# Designing a minibinder against an NttA domain protein

An arginine stood out at one edge of the target's binding site, where glutamates of the starting binder reached toward its positive charge. The target was a T2SS substrate NttA domain-containing protein from Gammaproteobacteria, and the binder was a helical protein of 88 residues. All structures and binding outcomes described here were computed, not measured.

Target sequence: MKNIIFTTLLLASVSIQAQEVSKEQWVAGMKTALPAHFCQQAQYFRQCFNVTAIECEEVAASTTRICLNELNSQIPITLVQPRDGTMWGSKVGACAGTAYETSLIRKRIANDKCNNISNWQ

Starting binder sequence: DEEVEEFFRKAREALREILEESDNEKAKEIIREFLAYADEIEEEVESMGSPRERRRKMSFFIIELYIRLIIAGVHDEEIIEELRKILQ

The two are predicted to dock like this:
Amino acid sequence: MKNIIFTTLLLASVSIQAQEVSKEQWVAGMKTALPAHFCQQAQYFRQCFNVTAIECEEVAASTTRICLNELNSQIPITLVQPRDGTMWGSKVGACAGTAYETSLIRKRIANDKCNNISNWQ
Amino acid sequence: DEEVEEFFRKAREALREILEESDNEKAKEIIREFLAYADEIEEEVESMGSPRERRRKMSFFIIELYIRLIIAGVHDEEIIEELRKILQ
């Protein structure tokens, strides 16, 4: 009987920290992770715009912040990962990507690769 | 879809390799949690009508793992680089 109780407690303690993050922690993570992802060398936002890595990250950081603010009231106070972050991250990413394109429309590179949207995320 | 299946096959393979090689127990616990949801996320991605939405959600499965690791204080460069390779 004693061993069964200890085993159950160990399993319960392992799962709680891995599943939940606060909105504040998640938002701070997104502000770093999303611009870094957008501006990797192979990404659409680097390959298809006439920007430096620094300019890409500056614009992506700005649009990420704007989109996080726009969606703020909808994002749950606690996110259960990976499902909640994947869903809300996709919404923020779509918003930020559109804003990035609009901000940098005059720097967009038009070629066959860039103009075929199915090549890109 | 073949693209979705290939992405999740590669992602699972890379994540399982990290579980076998890494000594970082906090990182491994987080990765196990993400692997446990991979089938559900793959099904959701396959049900999406837009290829662009599918690719975005696939990318965010990995991006959210990265965020969760950073929140936990994991700064292992080998793990971070493996995640970046999945996203290429």

The binder's helix 3 lay along the site, while helix 2 faced target Pro82 and that arginine, Arg83. Each step mutated the running best, initially the starting binder.

## Step 1: phenylalanine 60 to histidine

Binder Phe60, in helix 3, packed against target Met30, Leu34, Thr86, Gly89, Ser90 and Gly93. With histidine there, predicted binding was far down against the running best. No reliable pose emerged, and the mutation was dropped. A smaller, polar ring probably suited this largely nonpolar surface poorly.

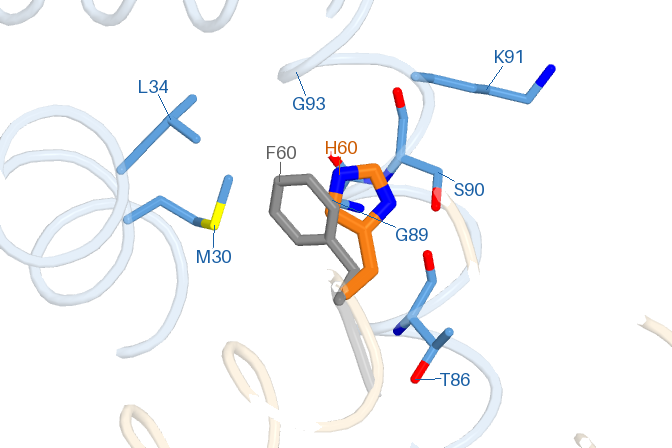
Phenylalanine 60 to histidine, overlaid on the earlier pose near target Met30, Leu34 and Gly89, with the old side chain gray, the new one orange and target residues blue. These views use one predicted model apiece and draw its polar contacts as dashes; the discussion ignores those that don't recur across predictions.

## Step 2: glutamate 40 to arginine, arginine 52 to tryptophan

Binder Glu40 formed a salt bridge with target Arg83, while binder Arg52 lay against target Ile117 and hydrogen-bonded to the Gln121 backbone. The variant's modelled association was much weaker than the running best's. It could not be placed confidently and was discarded. Repulsion from Arg83 was plausible, but so was a poorly fitting tryptophan.

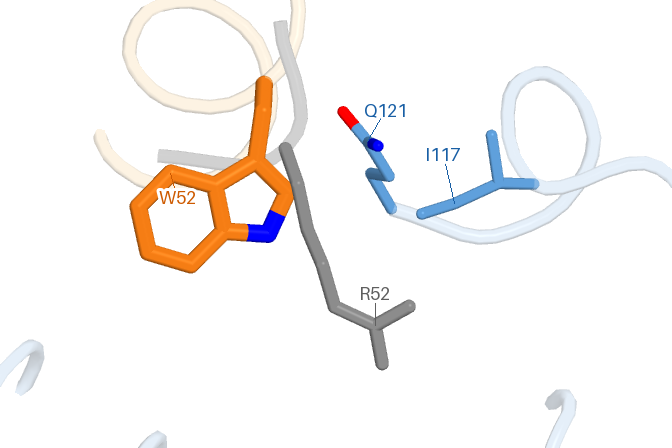
Arginine 52 to tryptophan, beside target Ile117 and Gln121.

## Step 3: lysine 57 to leucine

Binder Lys57, in helix 3, rested on target Thr86. The leucine variant showed better predicted binding and became the running best. Leu57 kept that contact and added target Met87, probably a better neighbor for a hydrocarbon than for a charged amine. Elsewhere, binder Arg52 gained a salt bridge to target Glu101.

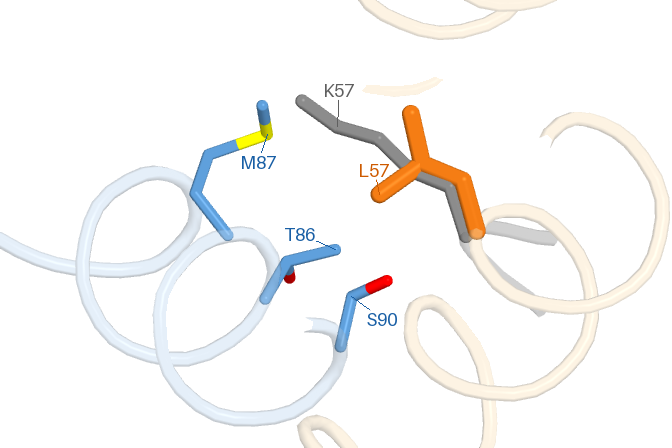
Lysine 57 to leucine, near target Thr86, Met87 and Ser90.

## Step 4: tyrosine 37 to leucine, glutamate 44 to serine

In helix 2, binder Tyr37 covered target Pro82 and Arg83, and binder Glu44 paired with Arg83 and touched Met87. The variant was predicted to associate far less readily than the running best and was set aside. Leu37 reached only Pro82, and Ser44 made no lasting contact. Both had let go of Arg83, a likely cause of the decline.

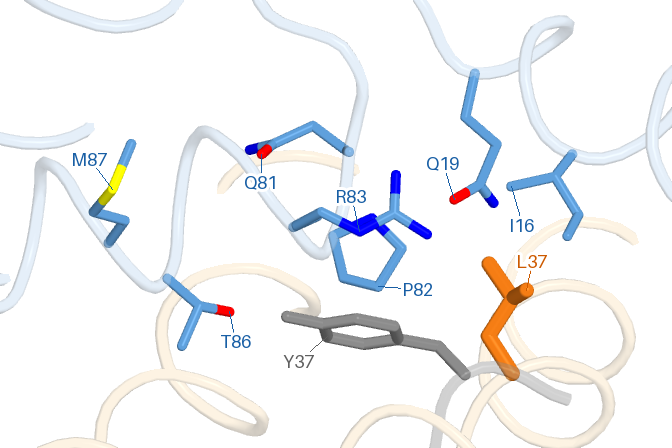
Tyrosine 37 to leucine, near target Pro82, Arg83 and Thr86.

## Step 5: glutamate 44 to arginine, glutamate 64 to arginine

Binder Glu44 paired with target Arg83, and binder Glu64, in helix 3, hydrogen-bonded to target Trp26 and Gln81. These charge reversals left predicted affinity much lower and were not kept. No dependable pose remained. Arginine could have repelled Arg83 from position 44, or failed at position 64 because its side chain cannot accept a hydrogen bond from tryptophan.

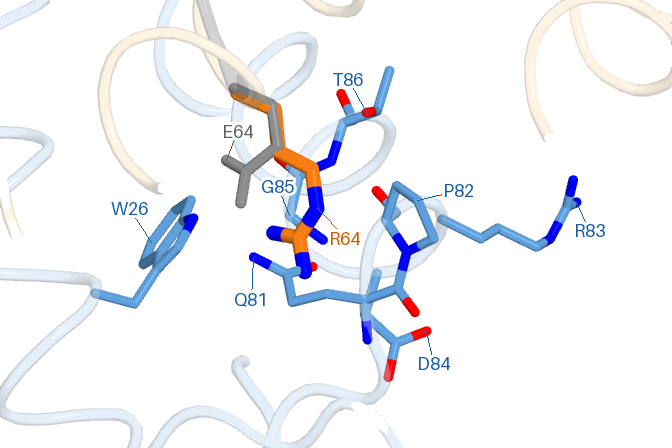
Glutamate 64 to arginine, overlaid on the earlier pose near target Trp26, Gln81 and Gly85.

## Step 6: tyrosine 37 to phenylalanine, arginine 56 to glutamate

Binder Tyr37 lay over target Pro82 and Arg83, and binder Arg56 over target Ser90 and Ala94. Computed affinity was severely compromised, and the pair was rejected. Without a credible pose, the loss of the tyrosine hydroxyl could not be separated from the charge reversal.

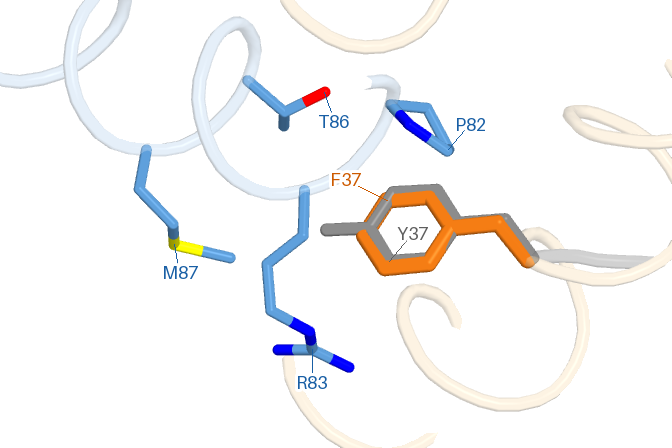
Tyrosine 37 to phenylalanine, beside target Pro82, Arg83 and Met87.

## Step 7: leucine 57 to glutamine, leucine 87 to lysine

Binder Leu57 contacted target Thr86 and Met87, while binder Leu87, in helix 4, contacted target His37. Predicted binding fell sharply, so both leucines stayed. The variant had no trustworthy pose. Each mutation put a polar group where nonpolar packing had been, and either might have been responsible.

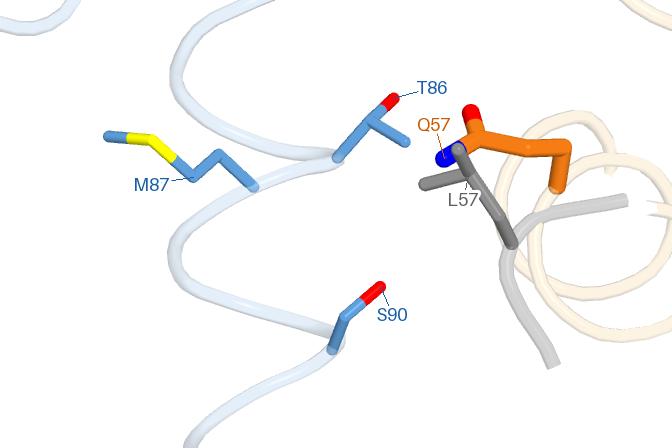
Leucine 57 to glutamine, near target Thr86, Met87 and Ser90.

## Step 8: isoleucine 71 to valine

Binder Ile71, in helix 3, leaned on target Gln25. In the valine variant, modelled binding was far weaker than in the running best, and isoleucine was retained. Val71 still touched Gln25, so the contacts did not explain such a large effect from removing one carbon.

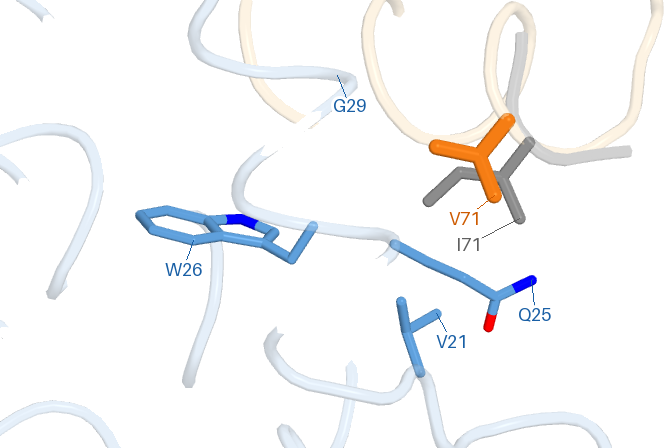
Isoleucine 71 to valine, near target Val21, Gln25 and Gly29.

## Step 9: arginine 52 to glutamine, phenylalanine 61 to methionine

Binder Arg52 paired with target Glu101 and packed on Ile117, whereas binder Phe61 only grazed target Thr86. The variant showed much poorer predicted binding and was abandoned. Gln52 traded arginine's partners for target Gln121, and Met61 remained marginal. The lost charge pair may have mattered, although neither mutation was tested alone.

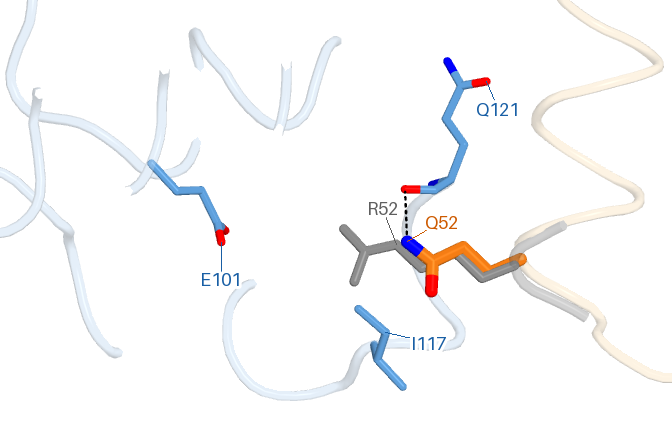
Arginine 52 to glutamine, near target Glu101, Ile117 and Gln121.

## Step 10: tyrosine 37 to leucine

Binder Tyr37, spanning target Pro82 and Arg83, was now mutated alone. The variant was expected to bind far less readily than the running best and was dropped. Leu37 again held only Pro82, and the distant bridge from binder Arg52 to target Glu101 disappeared. This mutation was therefore sufficient for a large loss, perhaps because leucine lacked the reach and flat face of tyrosine.

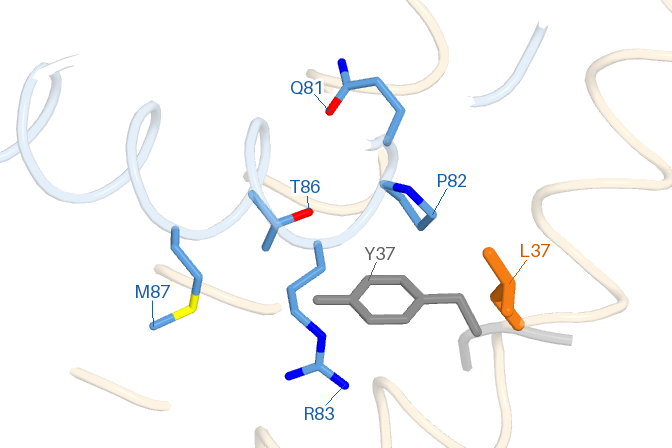
Tyrosine 37 to leucine, beside target Gln81, Pro82 and Arg83.

## Step 11: glutamate 33 to glutamine, glutamate 64 to aspartate

Binder Glu33 hydrogen-bonded to target Gln19, and binder Glu64 to target Trp26 and Gln81. Together the mutations left predicted affinity higher, and both entered the running best. Gln33 merely brushed target Ala18 and Gln19, while Asp64 preserved its predecessor's hydrogen bonds. Binder Ile67 gained contact with Trp26, although the bridge to target Glu101 was lost. The shorter acid may have let helix 3 sit more snugly, but the credit could not be divided.

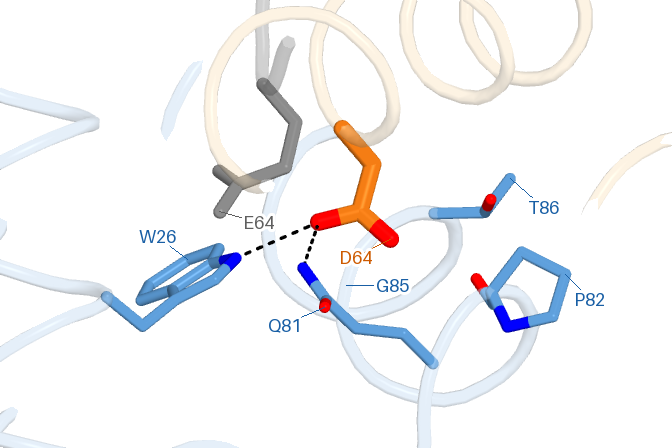
Glutamate 64 to aspartate, near target Trp26, Gln81 and Gly85.

## Step 12: arginine 55 to asparagine, aspartate 64 to valine

Binder Arg55 hydrogen-bonded to the backbone of target Ser118, and binder Asp64 to target Trp26 and Gln81. Predicted affinity was badly compromised, and neither mutation survived. Asn55 only packed on target Gln121, and Val64 on Gly85. Losing hydrogen bonds at both positions was the likely cost.

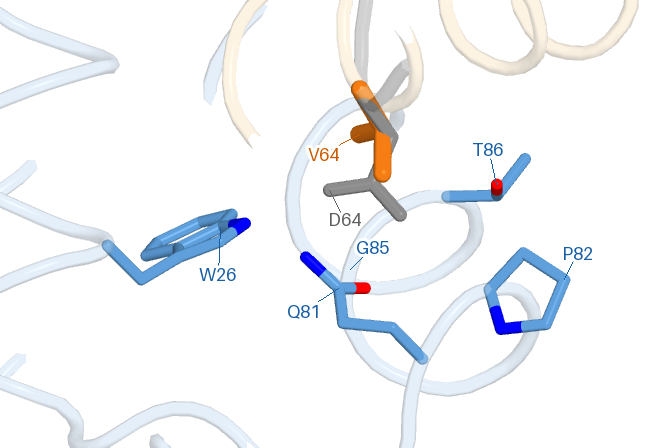
Aspartate 64 to valine, near target Trp26, Gln81 and Gly85.

## Step 13: phenylalanine 60 to leucine, phenylalanine 61 to methionine

Binder Phe60 filled the patch around target Met30 and Leu34, while binder Phe61 touched target Pro82. Computed binding dropped steeply, and the running best stood. No convincing pose was found. Nonpolar character alone may not have replaced the shape of these rings, though their roles were not separated.

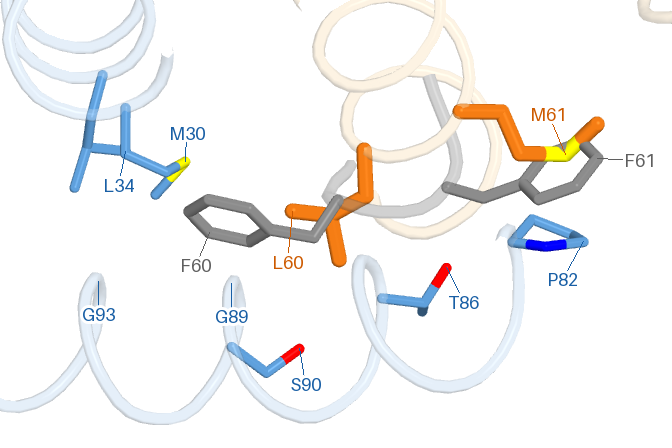
Phenylalanine 60 to leucine and phenylalanine 61 to methionine, near target Met30, Leu34 and Pro82.

## Step 14: phenylalanine 34 to leucine, phenylalanine 61 to tyrosine

Binder Phe34 and Phe61 both touched target Pro82, and Phe34 also reached Gln81. The variant's predicted binding was weaker than the running best's, so it was not adopted. Leu34 kept only Pro82, and Tyr61 scarcely reached target Thr86. Thinner packing around the proline may have outweighed the return of the bridge to target Glu101.

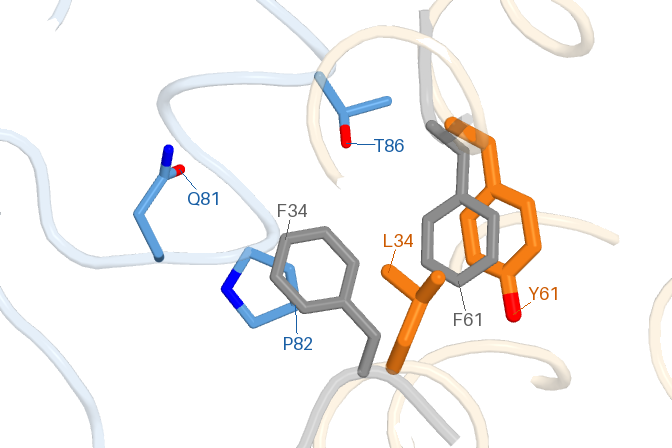
Phenylalanine 34 to leucine and phenylalanine 61 to tyrosine, near target Gln81, Pro82 and Thr86.

## Step 15: isoleucine 71 to phenylalanine

Binder Ile71 sat against target Val21 and Gln25. The phenylalanine variant showed far poorer modelled binding and was discarded. The ring kept Gln25 but exchanged Val21 for target Gly29. Since smaller valine had also fared badly, this position seemed to need a particular shape.

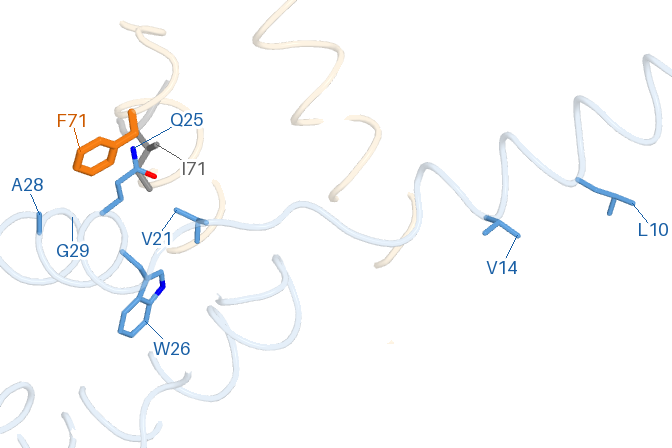
Isoleucine 71 to phenylalanine, near target Val21, Gln25 and Gly29.

## Step 16: phenylalanine 34 to valine, phenylalanine 60 to leucine

Binder Phe34 met target Gln81 and Pro82, and binder Phe60 occupied the patch by target Met30 and Gly89. The variant was predicted to associate much less readily and was rejected. Its pose was unresolved. Both replacements were smaller and could have left gaps at the interface.

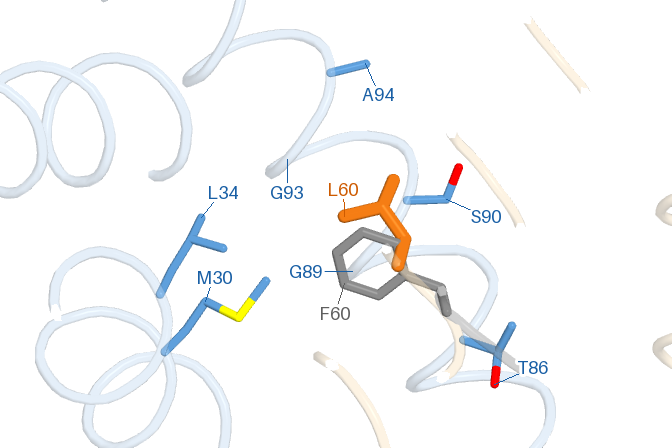
Phenylalanine 60 to leucine, near target Met30, Leu34 and Gly93.

## Step 17: glutamate 29 to lysine, isoleucine 41 to leucine

In helix 2, binder Glu29 had no stable target contact, while binder Ile41 packed on target Pro82 and Arg83. The mutations left expected affinity higher and joined the running best. Lys29 just grazed target Ala18, and Leu41 shifted onto target Thr86. Binder Tyr37 and Asp64 also gained contacts with Thr86, and Arg52 recovered its bridge to target Glu101. Repacking around Thr86 plausibly helped, but neither mutation was isolated.

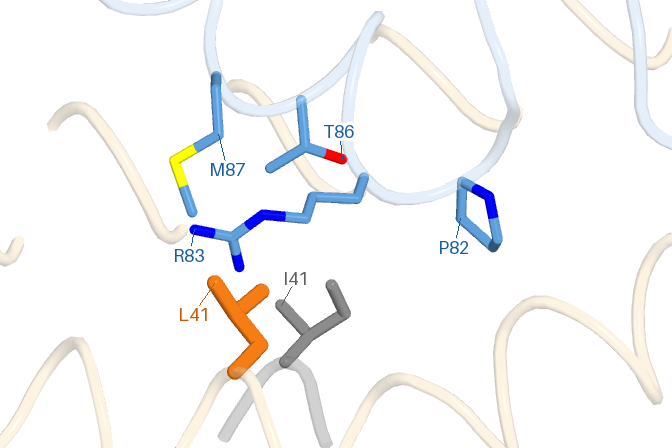
Isoleucine 41 to leucine, near target Pro82, Arg83 and Thr86.

## Step 18: glutamate 44 to methionine, phenylalanine 60 to glutamine

Binder Glu44 engaged target Arg83 and Met87, while binder Phe60 lay against target Met30, Leu34 and the helix bearing Gly89. Predicted affinity was heavily compromised, and the running best remained. No reliable pose was obtained. Either the missing charge or a polar amide in the nonpolar patch could have accounted for this.

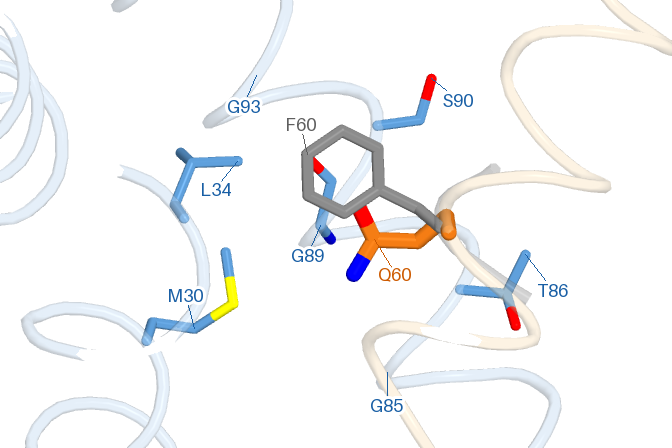
Phenylalanine 60 to glutamine, near target Met30, Leu34 and Gly89.

## The final design

The overall best came from step 17 and was predicted to bind far better than the start, with a confidently modelled interface. It carried glutamate 29 to lysine, glutamate 33 to glutamine, isoleucine 41 to leucine, lysine 57 to leucine and glutamate 64 to aspartate.

Final binder sequence: DEEVEEFFRKAREALREILEESDNEKAKKIIRQFLAYADELEEEVESMGSPRERRRLMSFFIIDLYIRLIIAGVHDEEIIEELRKILQ

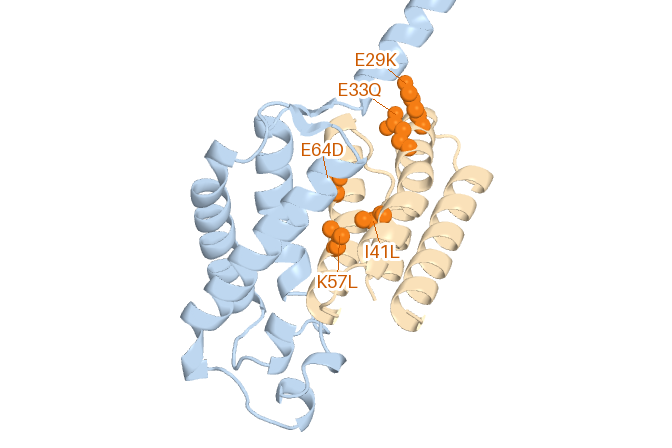
The final complex, with the target pale blue, the binder pale orange and side chains that differ from the start shown as orange spheres.

## What the target wanted from a binder

The predictions favored nonpolar side chains of specific shape along helix 3: Phe60 against target Met30, Leu34, Gly89 and Gly93, Leu57 against Thr86 and Met87, and Ile71 against Val21 and Gln25. On helix 2, they favored Tyr37 over target Pro82 and Arg83. Single mutations supported each of these choices.

Paired mutations gave less certain support for the polar contacts. There the predictions favored binder acids at 40 and 44 facing target Arg83, an acid at 64 for target Trp26 and Gln81, and arginines at 52 and 55 near target Glu101 and Ser118. They argued against reversing these charges, replacing Phe60 with smaller or polar residues, shrinking Tyr37, or resizing Ile71.